A minibinder for a HAD-IB family hydrolase

The binder covers a patch of helix, strand and loop on its target, a HAD-IB family hydrolase from Actinomycetes. An alanine-rich helical face lies beside a largely hydrophobic strand, and the neighbouring loops carry charged and polar side chains. All structures and changes in binding described here are computed, and none has been measured.

The target sequence is: MESSTAAFFDVDETLITVKSMFRFLRHYWRAVGRPEAEFDTAWQYFQQLPSQGVPRSEANRRFYAQFAGDRVAELARYGEQWFAAEQAEPGFWHPQGLPALRRHQQAGHLTVLVSGSFPPCLDPIARHLGVDAVLCSRPETAEGRYTGELLTPMIGAAKGQAARAFMAAHGLDPARCHAYGDHPSDLPLLEQVGHPTAVGSDPVLTAHADSHHWAHLAA

The starting binder, 65 residues long, is: MTDEEIRRYIKKQLRKLGLTSDDFYWFTNRNEAVVIYRDGDTGRSFVFKYNEDTGEFEYVESQPL

Computed backbone of the complex, before any changes:
């Protein structure tokens, strides 16, 4: 059976209610015995980057530099633990995004995650959801360790390019495909499909969606 | 396969096509690897399919980006 449709989903604040990268980082650093103050410092640093004019793609690169030298297999294990812990809390799954993904799955559509997060966070989520593909930031690895480098942050234009390549590889008509995102950085993704949906309440994305008559799912 | 192994394999296949840039993104779906290869301002996507009999990815097609 050949699907004629794909649905592309941002993850953070679209399918889940949290920012996976930072929630994972806190979990991981705590599990390996790093002081909470180190996480607080990192959090404050990253929260200030937009006001300093740093593009989200560069912030994404800097985030992954923090894992230089860390073992890939260990981060994967901590990712499984992190996901199990998050699922034990109420409200992890986005109340509008998750039902939308399930509706596409019931309709036989391909479902695809598109995220600036990375495999330790996304692999357990993707496995649980049963999606068909994951288009994400893939930090460089060598000899079983992260190097700290990231060549292609899955942010902005990269999301659009990856979605287009996916649709082309599957012979899909973009006019029939769907995409879901919560932030203006998702516009390059949302603009690739005939059925874009804005999720949540970001004022810039909301205004864009209203002016273009896009579907909108409130958080 | 690990991401390092997959990326190494993709580089090998790109080199057989005469493409030596390291500036590419990849993802896998089913038994395929899709590669978004950039060389300056131009780019192409490539599809490689895993052949279970040989244990190798084989070039299938490409398209301009």
């Amino acid at each position: 059976m050949e699907s004629s449709t794909a649905a592309f989903f941002d993850v953070d604040e679209t399918l889940i209610t949290v920012k996976s990268m930072f929630r994972f980082l806190r979990h991981y650093w705590r599990a390996v015995g790093r002081p909470e103050a180190e996480f607080d410092t990192a959090w404050q640093y990253f929260q200030q980057l937009p006001s300093q004019g740093v593009p989200r793609s560069e912030a994404n690169r800097r985030f992954y530099a923090q894992f230089a030298g860390d073992r890939v297999a260990e981060l994967a294990r901590y990712g499984e633990q992190w996901f199990a812990a998050e699922q034990a809390e109420p409200g992890f799954w986005h109340p509008q995004g998750l039902p939308a993904l399930r509706r596409h799955q019931q309709a036989g559509h391909l479902t695809v995650l598109v995220s600036g997060s990375f495999p330790p966070c996304l692999d357990p989520i993707a496995r649980h959801l049963g999606v068909d593909a994951v288009l994400c930031s893939r930090p460089e690895t060598a000899e079983g360790r992260y190097t700290g480098e990231l060549l292609t942050p899955m942010i902005g234009a990269a999301k659009g390019q990856a979605a287009r390549a996916f649709m082309a590889a599957h012979g899909l008509d973009p006019a029939r495909c769907h995409a879901y995102g919560d932030h203006p950085s998702d516009l390059p993704l949302l603009e690739q499909v005939g059925h874009p949906t804005a999720v949540g309440s970001d004022p810039v994305l909301t205004a864009h969606a209203d002016s273009h008559h896009w579907a909108h799912l409130a958080a | 396969m690990t991401d390092e192994e997959i990326r190494r394999y993709i580089k090998k296949q790109l080199r057989k096509l005469g493409l030596t840039s390291d500036d590419f993104y990849w993802f896998t779906n089913r038994n395929e690897a899709v590669v978004i290869y950039r060389d300056g301002d131009t780019g192409r996507s490539f599809v490689f399919k895993y052949n279970e009999d040989t244990g190798e990815f084989e070039y299938v097609e490409s398209q301009p980006l």

In the starting model, the binder's first helix faces a target loop, where binder D3 forms a salt bridge with target R138. Its first strand presents Y25, W26, F27 and N29 to the target, while I36 and V47, on its second and third strands, meet the alanine-rich helix. Each round makes a swap in the best binder so far, called the parent, and compares the variant with it.

Round 1 alters the binder's third strand. Under G43T, predicted binding to the target is far better. Glycine has no lasting contact with the target, and threonine only grazes target Q161, which hardly explains so large a gain. One possible reason lies within the binder: glycine is flexible, whereas threonine branches at its beta carbon and suits a strand, so it may steady the sheet. G43T is carried forward.

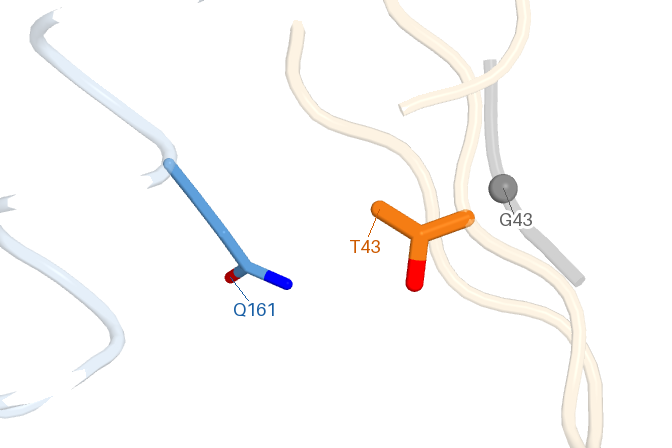
G43T is shown near target Q161, with the old residue in gray, the new side chain in orange and the target's residues in blue. These views use one predicted model apiece and draw its polar contacts as dashes; the text goes by what most predictions agree on, which may be fewer bonds.

Round 2 stays at this position. If the binder is given T43H, it is expected to bind the target worse. Histidine turns the faint contact with target Q161 into a hydrogen bond, so the contacts alone do not account for the decline. A hydrogen bond must compete with water, and this one may be worth less than threonine's preference for a strand. The parent keeps T43.

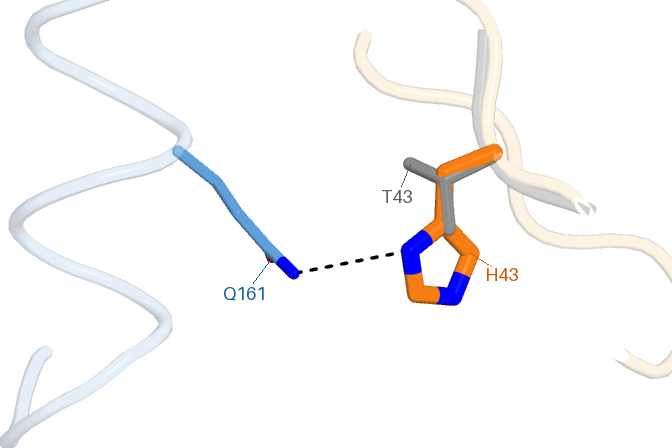
T43H is shown with target Q161.

The short version for D3T, in round 3, is far worse predicted binding. In the parent, this aspartate on the first helix rests against target R138 and pairs with its positive charge. Neutral threonine cannot form a salt bridge, which is a plausible cause of the loss. The variant cannot be placed reliably on the target, however, so its contacts are unknown. D3 stays.

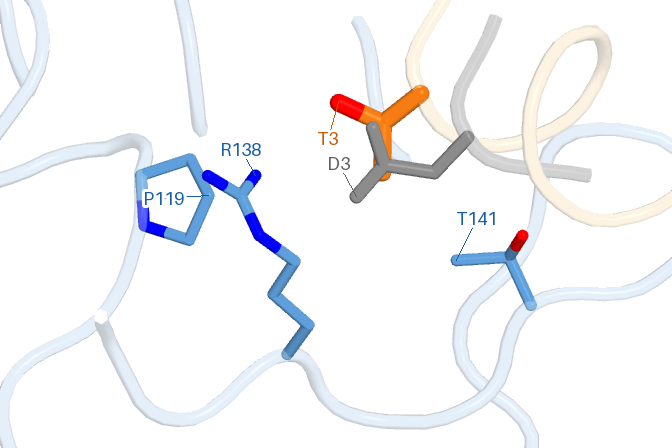
D3T is shown with target P119, R138 and T141.

In round 4, introduce I36F and the model gives a steep decline in binding. From the second strand, isoleucine fits against target A162 and A165, whose small side chains let it approach the helix closely. With phenylalanine, no dependable arrangement of the complex emerges. The rigid ring may be too bulky for the space between sheet and helix. The parent retains I36.

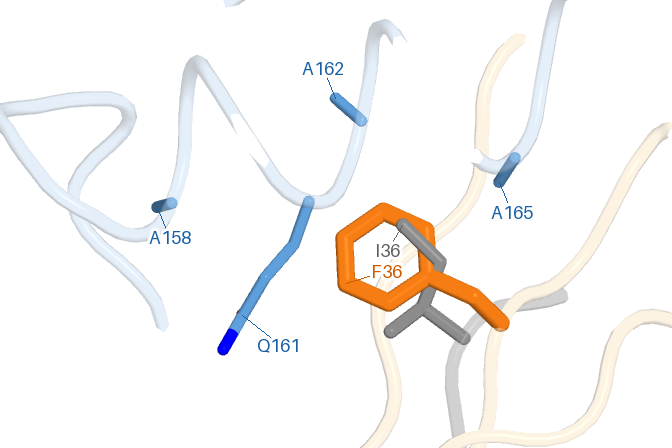
I36F is shown with target A158, Q161, A162 and A165.

Round 5 returns to the first helix. All told, the D3E variant is predicted to bind more weakly. Glutamate preserves the salt bridge with target R138 but does not lie against that side chain as aspartate does. Binder W26 also loses its contact with R138, and binder V47 parts from target A169. Taken with D3T, this suggests that the site needs both a negative charge and a short reach. The swap is dropped.

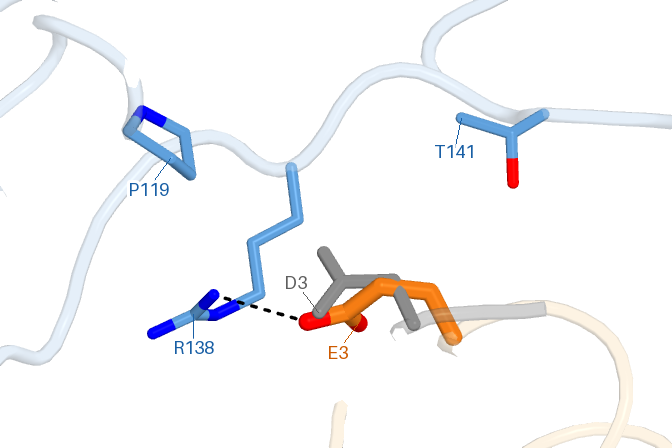
D3E is shown with target P119, R138 and T141.

In round 6, our model suggests that N29F enhances recognition of the target. Asparagine, on the first strand, touches target A133, F166 and H170 and forms a hydrogen bond with H170. Phenylalanine gives up the bond, keeps these neighbours and also reaches target L110 and D132. A broad nonpolar ring appears to suit this largely hydrophobic spot.

New contacts elsewhere may contribute. Binder E32 now forms a hydrogen bond with target H170, binder V34 meets target A169, and binder Q63 bonds to the backbone of target A168. The parent becomes G43T+N29F.

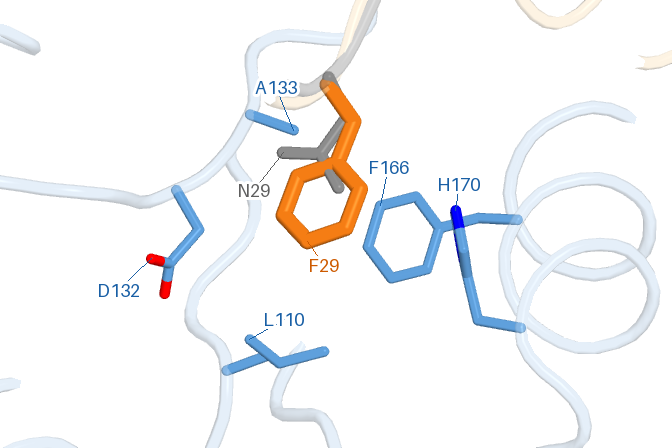
N29F is shown with target L110, D132, A133, F166 and H170.

Round 7 moves to the fourth strand. Under Q63S, computed binding is essentially unaffected. Glutamine lies against target A168 and hydrogen-bonds to its backbone, while the shorter serine makes no persistent contact. The glutamine contacts therefore seem to add little, perhaps because holding a flexible polar side chain in place has its own cost. The parent keeps Q63.

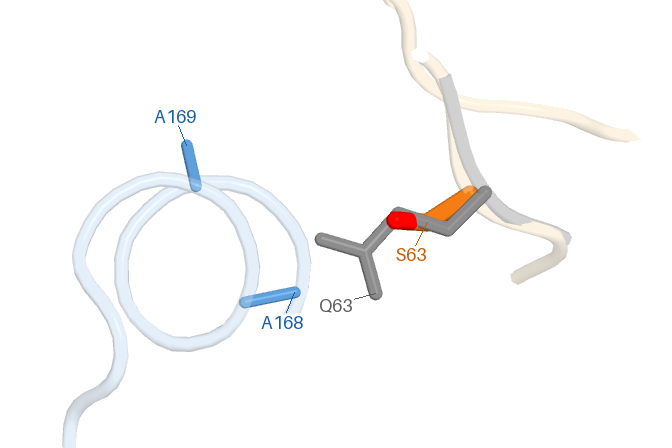
Q63S is shown with target A168 and A169.

If the binder is given S45V, as in round 8, it is predicted to bind better. Serine, on the third strand, only skims target A165, whereas valine sits firmly against it. Binder F27 loses its own contact with that alanine. Valine probably helps by matching a nonpolar side chain to the alanine methyl group, and it also favors a strand. The parent is now G43T+N29F+S45V.

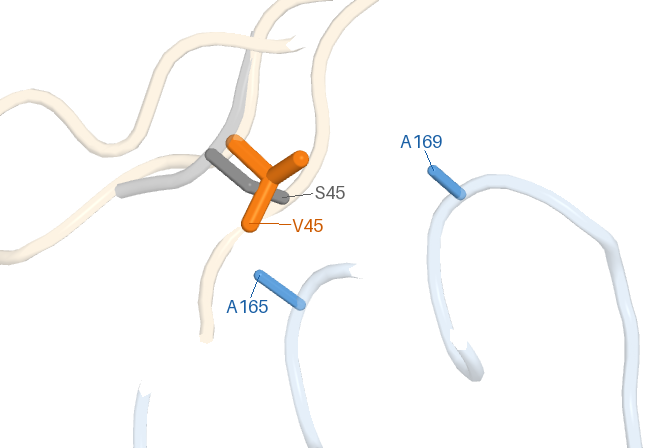
S45V is shown with target A165 and A169.

For E32Y, in round 9, the short version is no appreciable change in predicted binding. Glutamate on the second strand has a hydrogen bond to target H170, and tyrosine finds no stable partner. Meanwhile, binder F27 regains its contact with target A165. Either the bond is worth little or the changes offset each other. E32 remains.

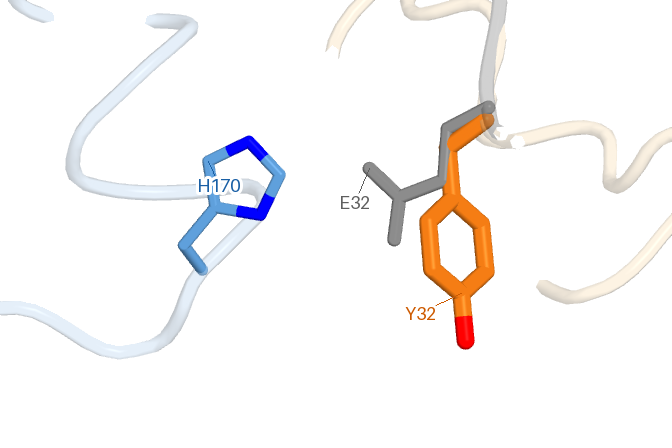
E32Y is shown with target H170.

Introduce F24L in round 10, and there is no real shift in modelled binding. Phenylalanine on the first strand just brushes target L151, and leucine is similarly loose against target L151 and T152. Neither engages the target closely, which may explain why the ring seems dispensable. The parent is unchanged.

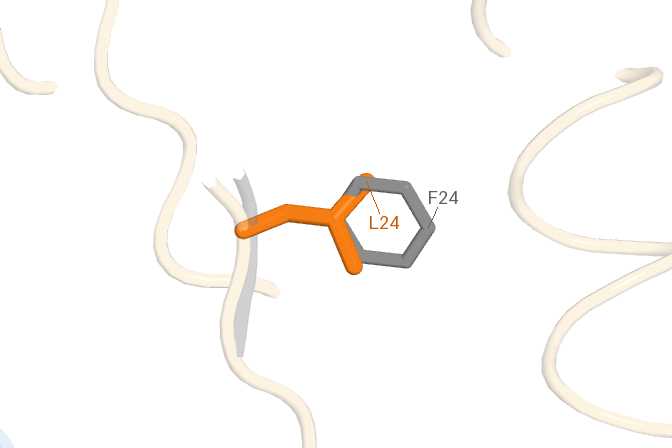
F24L is shown with no target residue close enough to be drawn.

Round 11 concerns a binder loop. All told, the D22L variant is expected to bind about as well as the parent. Aspartate and leucine each make only glancing contact with target L151. A hydrophobic side chain helps mainly when it becomes buried, and leucine apparently has little chance of that here. The swap is not kept.

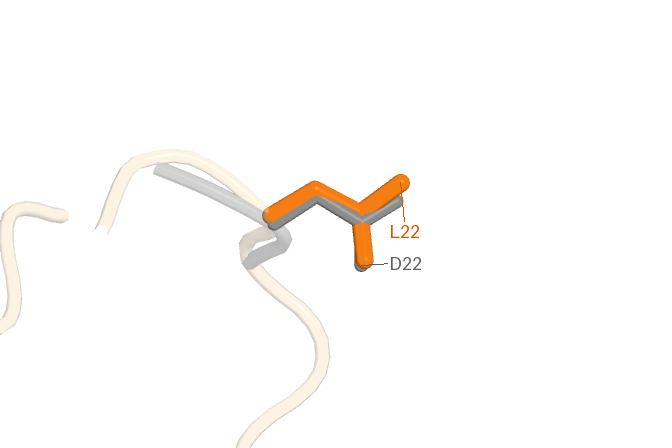
D22L is shown with no target residue near enough to appear.

In round 12, our model suggests that Y25W hinders recognition of the target. Tyrosine, on the first strand, nestles against target C136, T152 and M154 and forms a hydrogen bond with the C136 backbone. Tryptophan keeps T152 and M154 and reaches target A162, but loses both the bond and the packing at C136. A new salt bridge between binder R30 and target E2 does not make up the difference. Tyrosine's shape probably positions its polar group in a way the larger indole cannot copy. Y25 stays.

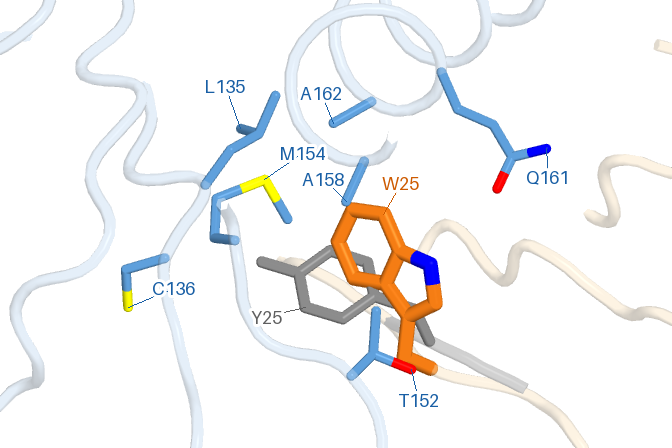
Y25W is shown with nearby target residues, including C136, T152, M154 and A162.

Round 13 revisits the loop. Under D22A, predicted binding is about the same. Alanine, like aspartate, scarcely reaches target L151. Since charged, bulky nonpolar and small side chains all fare alike, this position seems to contribute little to the interface. The parent keeps D22.

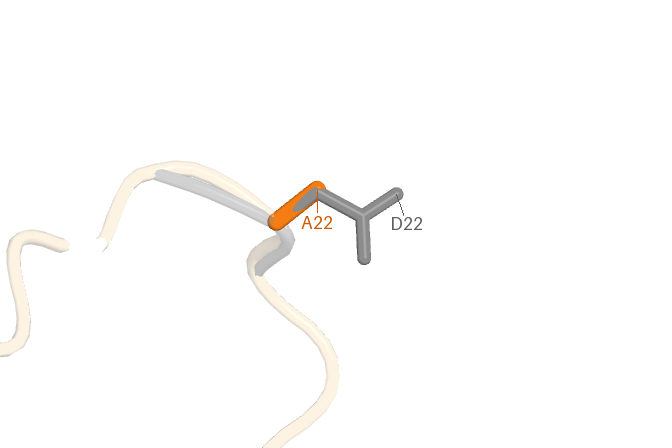
D22A is shown with no target residue within drawing range.

If the binder is given E61V, in round 14, it is expected to bind much as before. Glutamate on the fourth strand lightly touches target A169, and valine has no consistent contact. There appears to be little to lose here, and valine adds nothing in its place. E61 is retained.

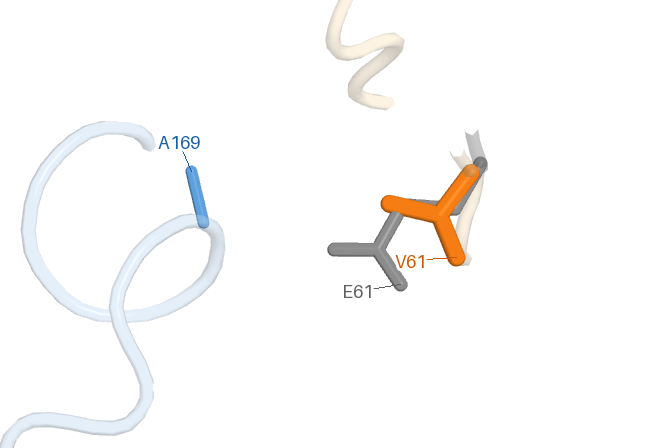
E61V is shown with target A169.

The short version for F27V, in round 15, is far worse predicted binding. Phenylalanine on the first strand spans L135 on the target's strand and F166 on its helix, but valine reaches only L135. Binder Y25 also stops packing against target C136, and binder Q63 loses its bond to the backbone of target A168, although binder D3 gains packing against target R138. The smaller side chain probably leaves a gap that loosens the surrounding interface. The parent keeps F27.

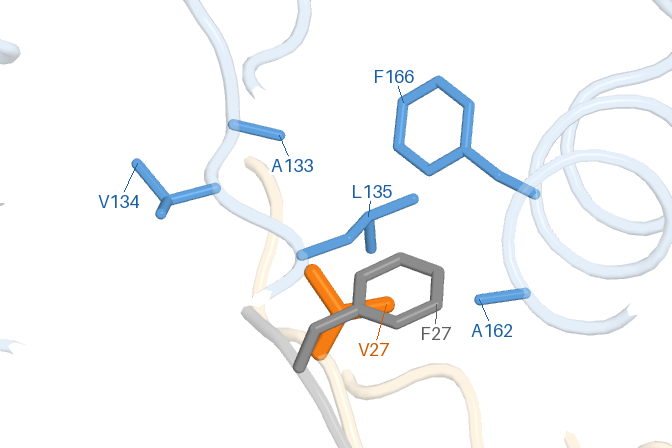
F27V is shown with target A133, V134, L135, A162 and F166.

The best design of the series is G43T+N29F+S45V. It is predicted to bind far better than the start, and its interface is modelled with confidence.

Its sequence is: MTDEEIRRYIKKQLRKLGLTSDDFYWFTFRNEAVVIYRDGDTTRVFVFKYNEDTGEFEYVESQPL

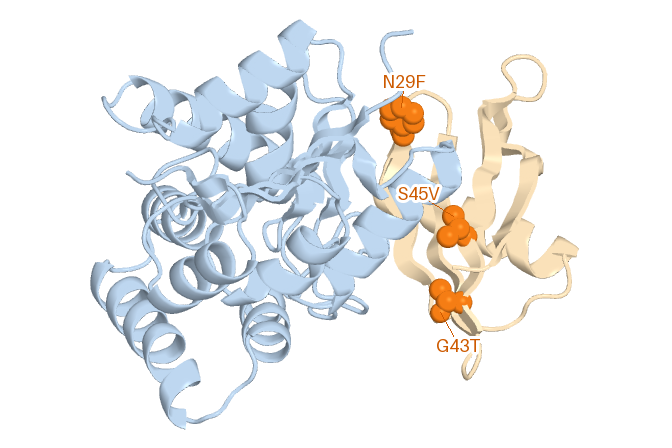
The final complex is shown with the target in pale blue, the binder in pale orange and the side chains that differ from the start as orange spheres.

Against this target, the predictions favor a binder sheet whose side chains are sized to the surface beneath them. The first strand does best with aromatics: tyrosine at 25 to bond with the backbone of target C136, phenylalanine at 27 to span target L135 and F166, and phenylalanine at 29 to cover the patch around target L110, A133 and F166. Opposite the target's helix, compact beta-branched residues are preferred, with isoleucine at 36 and valine at 45 against the alanines and threonine at 43 near Q161. At binder position 3, aspartate is the best partner tried for target R138.

The predictions argue against a larger ring at binder position 25, a smaller side chain at 27, phenylalanine at 36, glycine or histidine at 43, and a neutral or longer replacement for D3. The swaps tried at 22, 24, 32, 61 and 63 make little difference. Overall, they favor close nonpolar packing, a well-placed tyrosine and a short acidic partner for target R138 over extra hydrogen bonds at the margins.